Substitutions in a minibinder against TusB

The target is the sulfurtransferase complex subunit TusB from an Oceanospirillaceae bacterium.

Target sequence: MLHILQTHLSQADLARLLELAQEDDAIVLMDDGVYNQNQLTKPHCSIYVMQSHNEMRGLAAKQFTKPLDMAGLVQLTTNHTNSVSW

Starting binder sequence: SRASPEEIAAALAEILREADAVGVDELERRLFAALRRYRLTYLELLEGFVDVIAAGLLSSEPEPFPLPGARVSHQSPVQREVMQRFADRALAEQ

Structure prediction before any mutation:
Amino acid sequence: MLHILQTHLSQADLARLLELAQEDDAIVLMDDGVYNQNQLTKPHCSIYVMQSHNEMRGLAAKQFTKPLDMAGLVQLTTNHTNSVSW
Amino acid sequence: SRASPEEIAAALAEILREADAVGVDELERRLFAALRRYRLTYLELLEGFVDVIAAGLLSSEPEPFPLPGARVSHQSPVQREVMQRFADRALAEQ
């Protein structure tokens, strides 16, 4: 499952997402969803952040995240049959 | 004037929803036609595809997810194969 976060979730909703995500899931932080980086705990899956969206907001990649560009995002979408947008 | 990102995403969603009915080769032809009609680069077509997924437009009736406001997109094997072909073309163009 690919999880696409475009908004800053409540701490409770983010914690629930991090708990339900499986090892072969992926999470992508983009748009205002990049602000979720500040509240990450040790995840069960890879978490990616759109690097340009961080840079536009003056943010650097935080612990537990990997930088992603558009080509990488497209590859993630084709690698996961199901996606959830938050 | 030029089509907006929202108009492009809506057009791509209509094409992509037919994937299983038309198959890989015809889906690819329709996406090439959209690319020509809207004057898109391969990368812009892929950005439109991501917009479709993020907006939950692959299904006209997206399934609810356990959290409020979440939208689910399901990709068929046909959609995944054709979009991989365009991703490969975009990379080769760079």

Every structure and binding outcome described here is a computational prediction, not a measurement.

1. Here is what changing the binder's Gln75 to Asp does: it sharply lowers predicted affinity. In the starting design, this loop residue hydrogen bonds to the backbone of target Thr77 and pairs backbone to backbone with target Thr81. The mutant cannot be placed reliably on the target, so its contacts are unknown, but a shorter, charged side chain may be a poor partner for the Thr77 backbone. The starting design remains the running best.

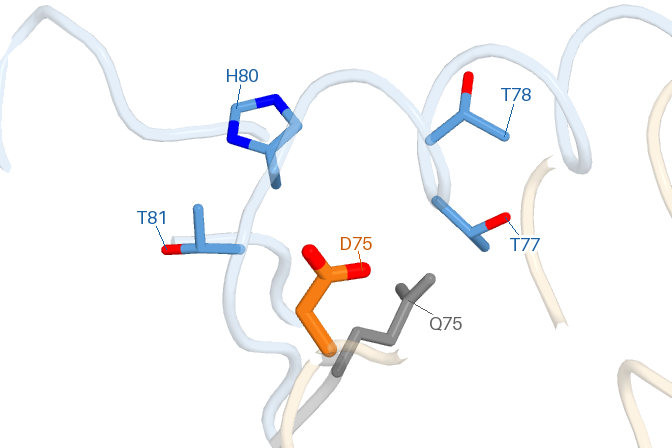
Gln75 to Asp, with the old side chain in gray, the new one in orange, and target Thr77, Thr78, His80 and Thr81 in blue. Only one of the repeated predictions is pictured each time, with dashes for its possible hydrogen bonds; the text follows the consensus of the predictions, so the two can differ.

2. For the Arg80 to Lys mutant, predicted affinity relative to the running best rises. In binder helix 4, arginine hydrogen bonds to target Thr81, whereas lysine rests against target Thr78. Binder Leu46 and Phe49 also gain hydrophobic contacts, while binder His74 and Gln75 lose contacts with Thr81, so the benefit may come from how the wider interface settles. Lys80 is carried forward.

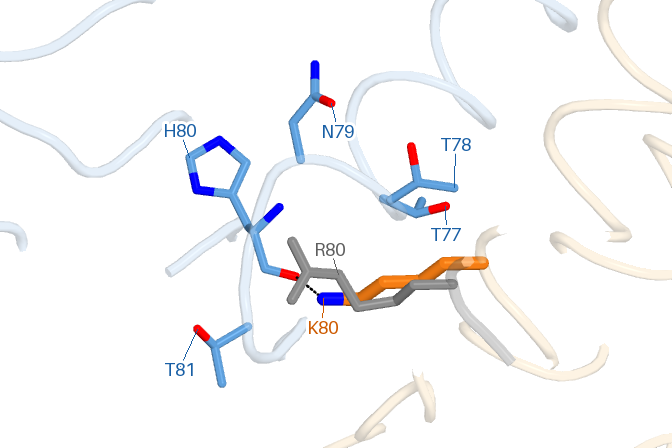
Arg80 to Lys, with target Thr77, Thr78, Asn79, His80 and Thr81.

3. Engineered into the running best, the Leu91 to Val substitution tightens modelled binding. Leucine in helix 4 lies against target Ala71, which the shorter valine only grazes. This reduced contact does not explain the gain. Val91 is kept.

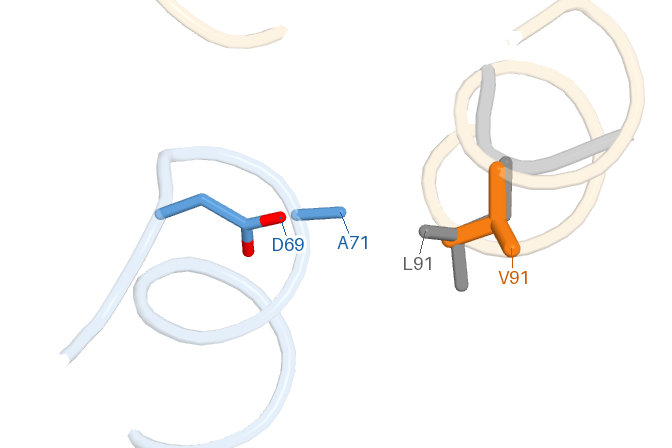
Leu91 to Val, beside target Asp69 and Ala71.

4. Once Phe65 to Tyr is in the sequence, affinity is predicted to be lower. This loop phenylalanine sits against target Leu20, Val84 and Trp86. Tyrosine loses Leu20, perhaps because its hydroxyl is ill suited to that hydrophobic patch, and binder Val72 and His74 also lose contacts. Phe65 stays.

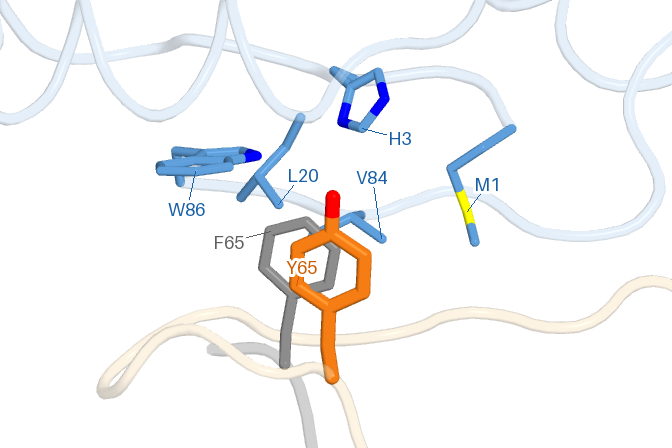
Phe65 to Tyr, with target residues including Leu20, Val84 and Trp86.

5. If Gln75 is changed to Leu, binding is expected to be severely compromised. In the running best, glutamine lies against target Thr77 and hydrogen bonds to its backbone and side chain. Leucine keeps the packing and gains a backbone pairing with target Thr81, but its side chain cannot hydrogen bond, which probably accounts for the loss. The substitution is dropped.

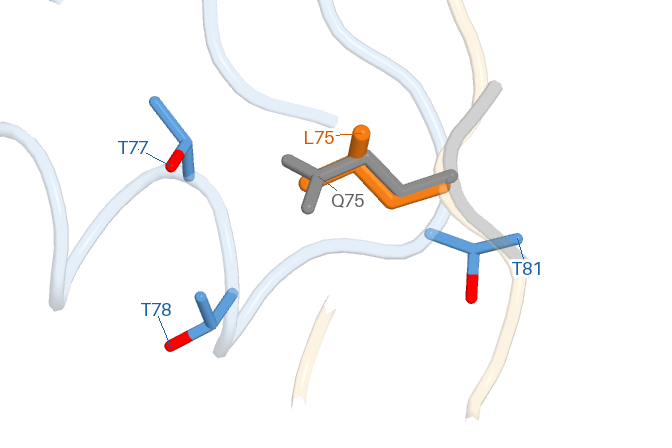
Gln75 to Leu, near target Thr77, Thr78 and Thr81.

6. Changing Phe49 to Leu lowers the binder's computed affinity. The ring reaches from helix 3 to target Val74, while leucine makes no lasting contact with the target. Binder Gln75 also loses its hydrogen bond to the backbone of target Thr77. Either loss may matter in this particular design, despite new contacts elsewhere. Phe49 is retained.

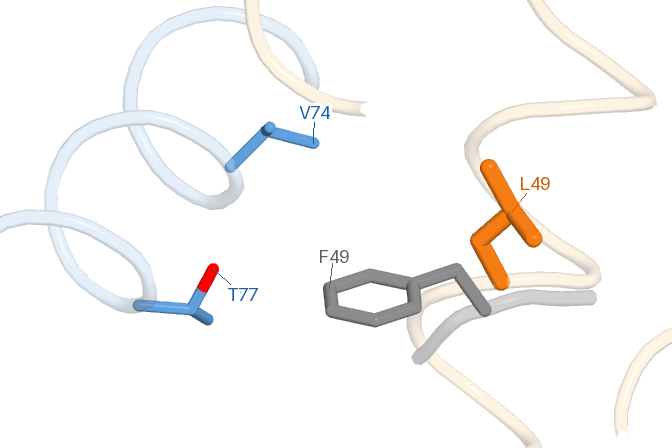
Phe49 to Leu, with target Val74 and Thr77.

7. For the Ser73 to Asp mutant, predicted affinity falls steeply. Serine and aspartate both pair the binder's strand with target Ser83 through the backbone, so that bond does not explain the result. A negative charge may be hard to accommodate there and may disturb its neighbors: binder His74 loses a hydrogen bond to target Thr81, and binder Gln75 loses one to target Thr77. Ser73 stays.

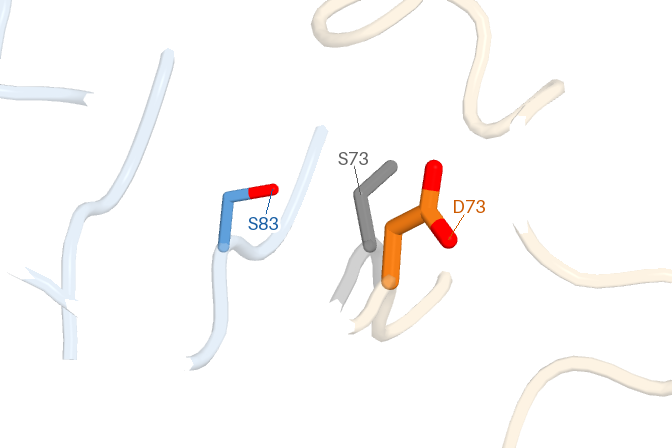
Ser73 to Asp, beside target Ser83.

8. Introduced into the running best, His74 to Arg roughly preserves predicted binding. From the binder's strand, histidine hydrogen bonds to target Asn82 and the backbone of target Thr81, while arginine only brushes them. These bonds therefore seem to contribute little on balance. The running best keeps His74.

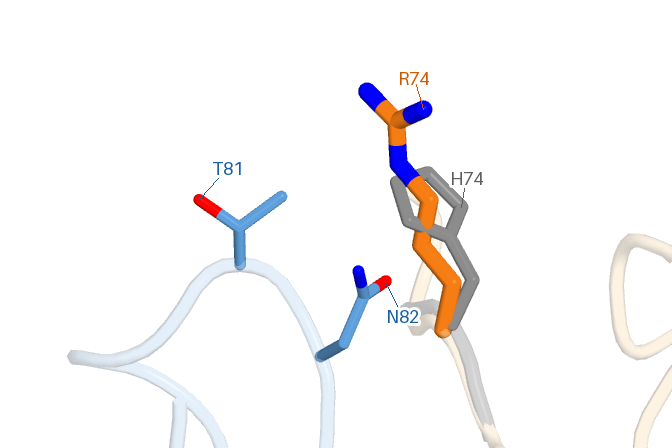
His74 to Arg, with target Thr81 and Asn82.

9. With Leu46 to Lys in the sequence, modelled affinity is much lower. Leucine in helix 3 meets Met70, Ala71 and Val74 on a target helix. Lysine keeps only Val74, and the packing of nearby binder residues rearranges. Placing a charge against this nonpolar surface is a plausible cost. Leu46 is retained.

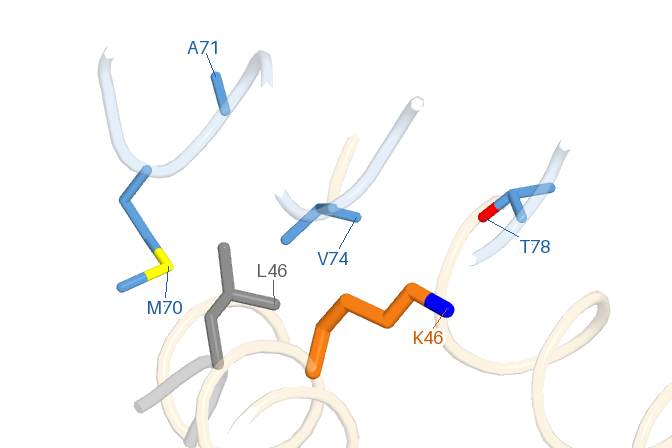
Leu46 to Lys, near target Met70, Ala71, Val74 and Thr78.

10. If Gln75 is changed to Met, binding is predicted to be compromised. Methionine lies against target Thr77 and Thr78 but lacks glutamine's hydrogen bonds to Thr77. The penalty is smaller than with aspartate or leucine, possibly because a long, unbranched side chain better mimics glutamine's shape. Gln75 stays.

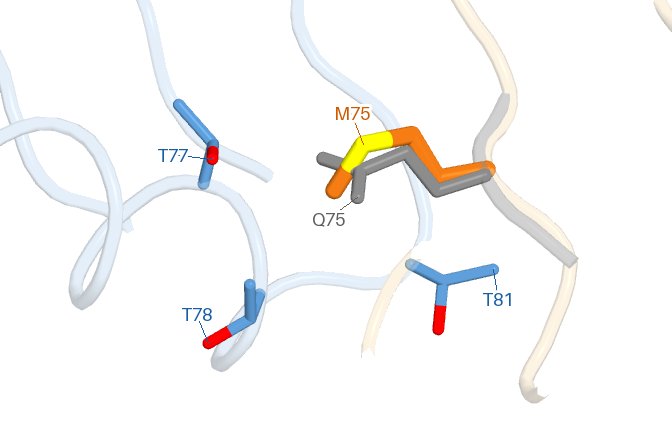
Gln75 to Met, with target Thr77, Thr78 and Thr81.

11. Changing Leu46 to Ser leaves predicted affinity about the same. Like lysine, serine keeps target Val74 and gives up Met70 and Ala71, while binder Val50 shifts toward target Val74 and Thr77. The comparison suggests that lysine's penalty comes from its charge or length more than from the missing contacts. The running best keeps Leu46.

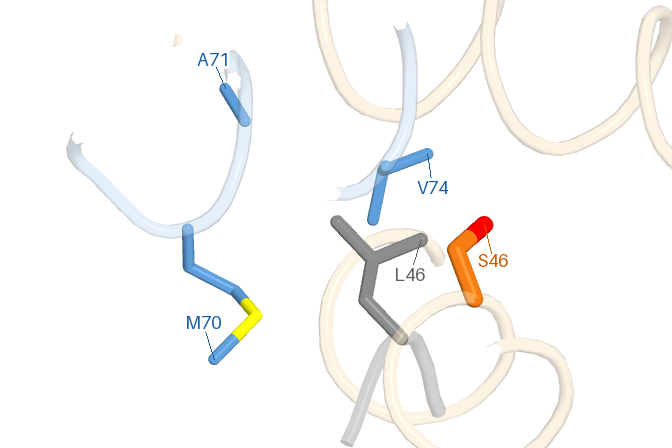
Leu46 to Ser, beside target Met70, Ala71 and Val74.

12. For the Ala54 to Thr mutant, computed affinity rises. Alanine in helix 3 scarcely reaches target Gln6 and Ser85, whereas threonine fits against both and against target Ile4. The slightly larger, branched side chain probably fills spare room, and its methyl and hydroxyl groups suit a partly polar surface. Elsewhere, binder Lys80 gains a hydrogen bond to the backbone of target His80, and binder Ile53 loses contact with target Thr77. Thr54 is carried forward.

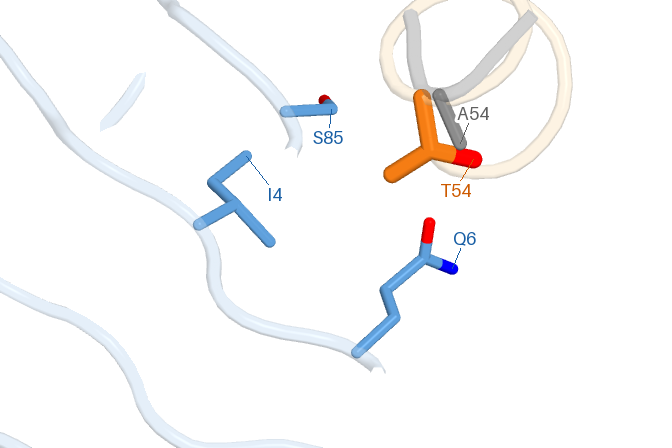
Ala54 to Thr, with target Ile4, Gln6 and Ser85.

13. Built into the running best, Leu46 to Trp greatly loosens predicted binding. Tryptophan touches target Met70, Ala71 and Val74, just as leucine does. Along helix 3, however, binder Phe49, Val50 and Thr54 lose contact with target Val74, Met30 and Ser85, respectively. The bulky ring may be shifting the helix out of its seat. Leu46 stays.

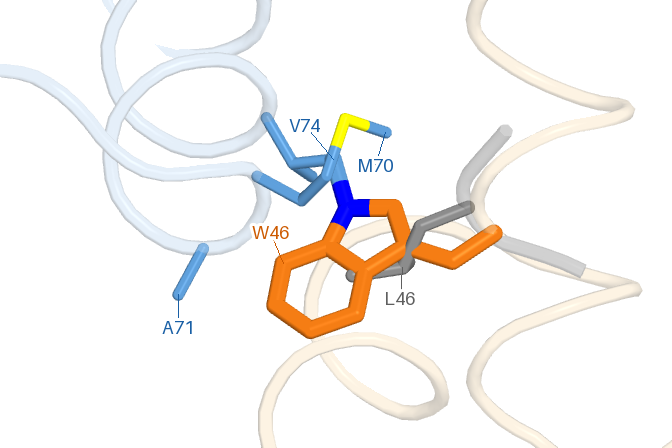
Leu46 to Trp, near target Met70, Ala71 and Val74.

14. Once His74 to Leu is in the sequence, expected affinity is essentially unchanged. Leucine replaces the hydrogen bonds to target Thr81 and Asn82 with packing against the same residues. Together with the arginine mutant, this points to a tolerant position. The substitution is not adopted.

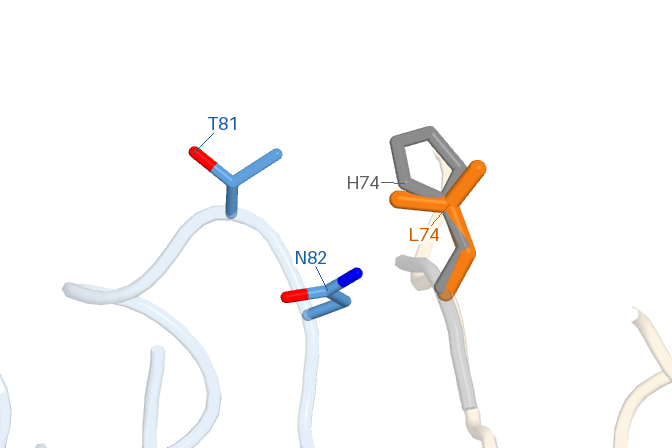
His74 to Leu, beside target Thr81 and Asn82.

15. If Lys80 is changed back to Arg, modelled binding is largely untouched. Lysine rests on target Thr78 and hydrogen bonds to the backbone of target His80. Arginine does the same and adds bonds to the backbones of target Thr78 and Thr81, along with packing on Thr81. The extra contacts bring no evident gain, and lysine's earlier advantage seems to depend on the surrounding sequence. Lys80 stays.

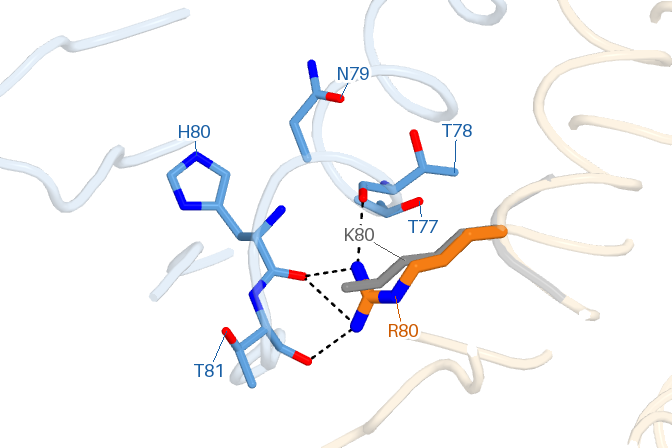
Lys80 to Arg, with target Thr77, Thr78, Asn79, His80 and Thr81.

16. Changing Phe49 to Leu, now with Thr54 present, keeps predicted affinity about level. As before, the contact with target Val74 disappears, as does the bond from binder Gln75 to the backbone of target Thr77. This time binder Ile53, Arg71 and Ala87 gain contacts with target Thr77, Gln6 and Ala71, respectively. These, or Thr54 itself, may offset the losses. Phe49 is retained.

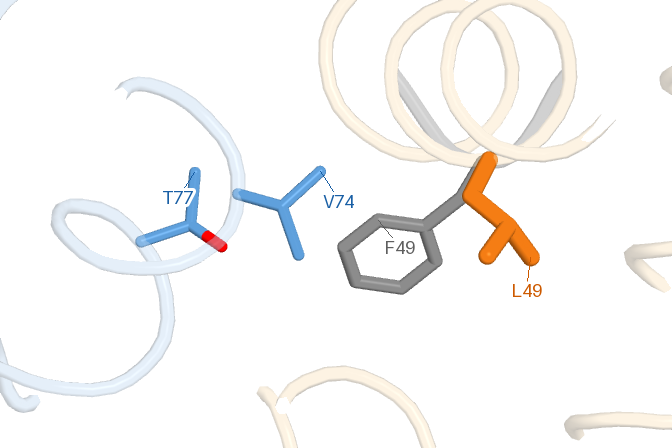
Phe49 to Leu, near target Val74 and Thr77.

The best design overall combines Ala54 to Thr, Arg80 to Lys and Leu91 to Val, and is predicted to bind far better than the starting design.

Final binder sequence: SRASPEEIAAALAEILREADAVGVDELERRLFAALRRYRLTYLELLEGFVDVITAGLLSSEPEPFPLPGARVSHQSPVQKEVMQRFADRAVAEQ

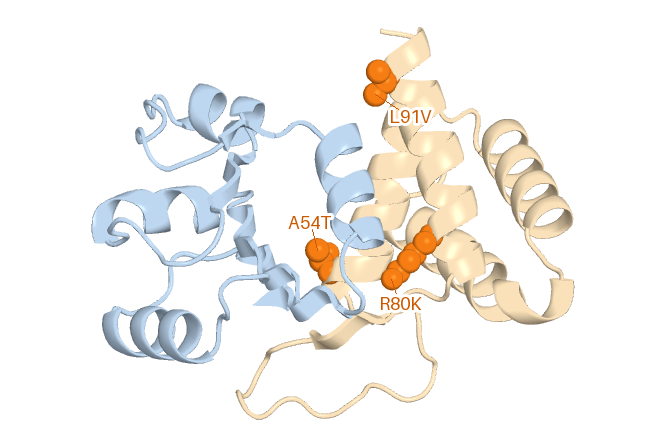
The final complex, with the target in pale blue, the binder in pale orange and the side chains that differ from the start as orange spheres.

The predictions favor a binder that covers the target's hydrophobic surfaces and pairs with its strand. Binder Leu43, Leu46, Phe49 and Val50 cover the target helix around Met70 and Val74, while binder Phe65 and Leu67 meet the patch around target Trp86. The backbones of binder Arg71 and Ser73 pair with target Ser85 and Ser83.

The clearest side-chain preference is for glutamine at binder position 75, where it can hydrogen bond to target Thr77. The predictions also favor threonine over alanine at 54, phenylalanine over tyrosine at 65 and, for reasons the contacts do not show, valine over leucine at 91. Position 46 accepts leucine or serine, and position 74 accepts histidine, arginine or leucine. The advantages of Phe49 and Lys80 appear to depend on the rest of the design. The substitutions predicted to cost most, and so best avoided, are aspartate or leucine at 75, aspartate at 73, and charged lysine or bulky tryptophan at 46.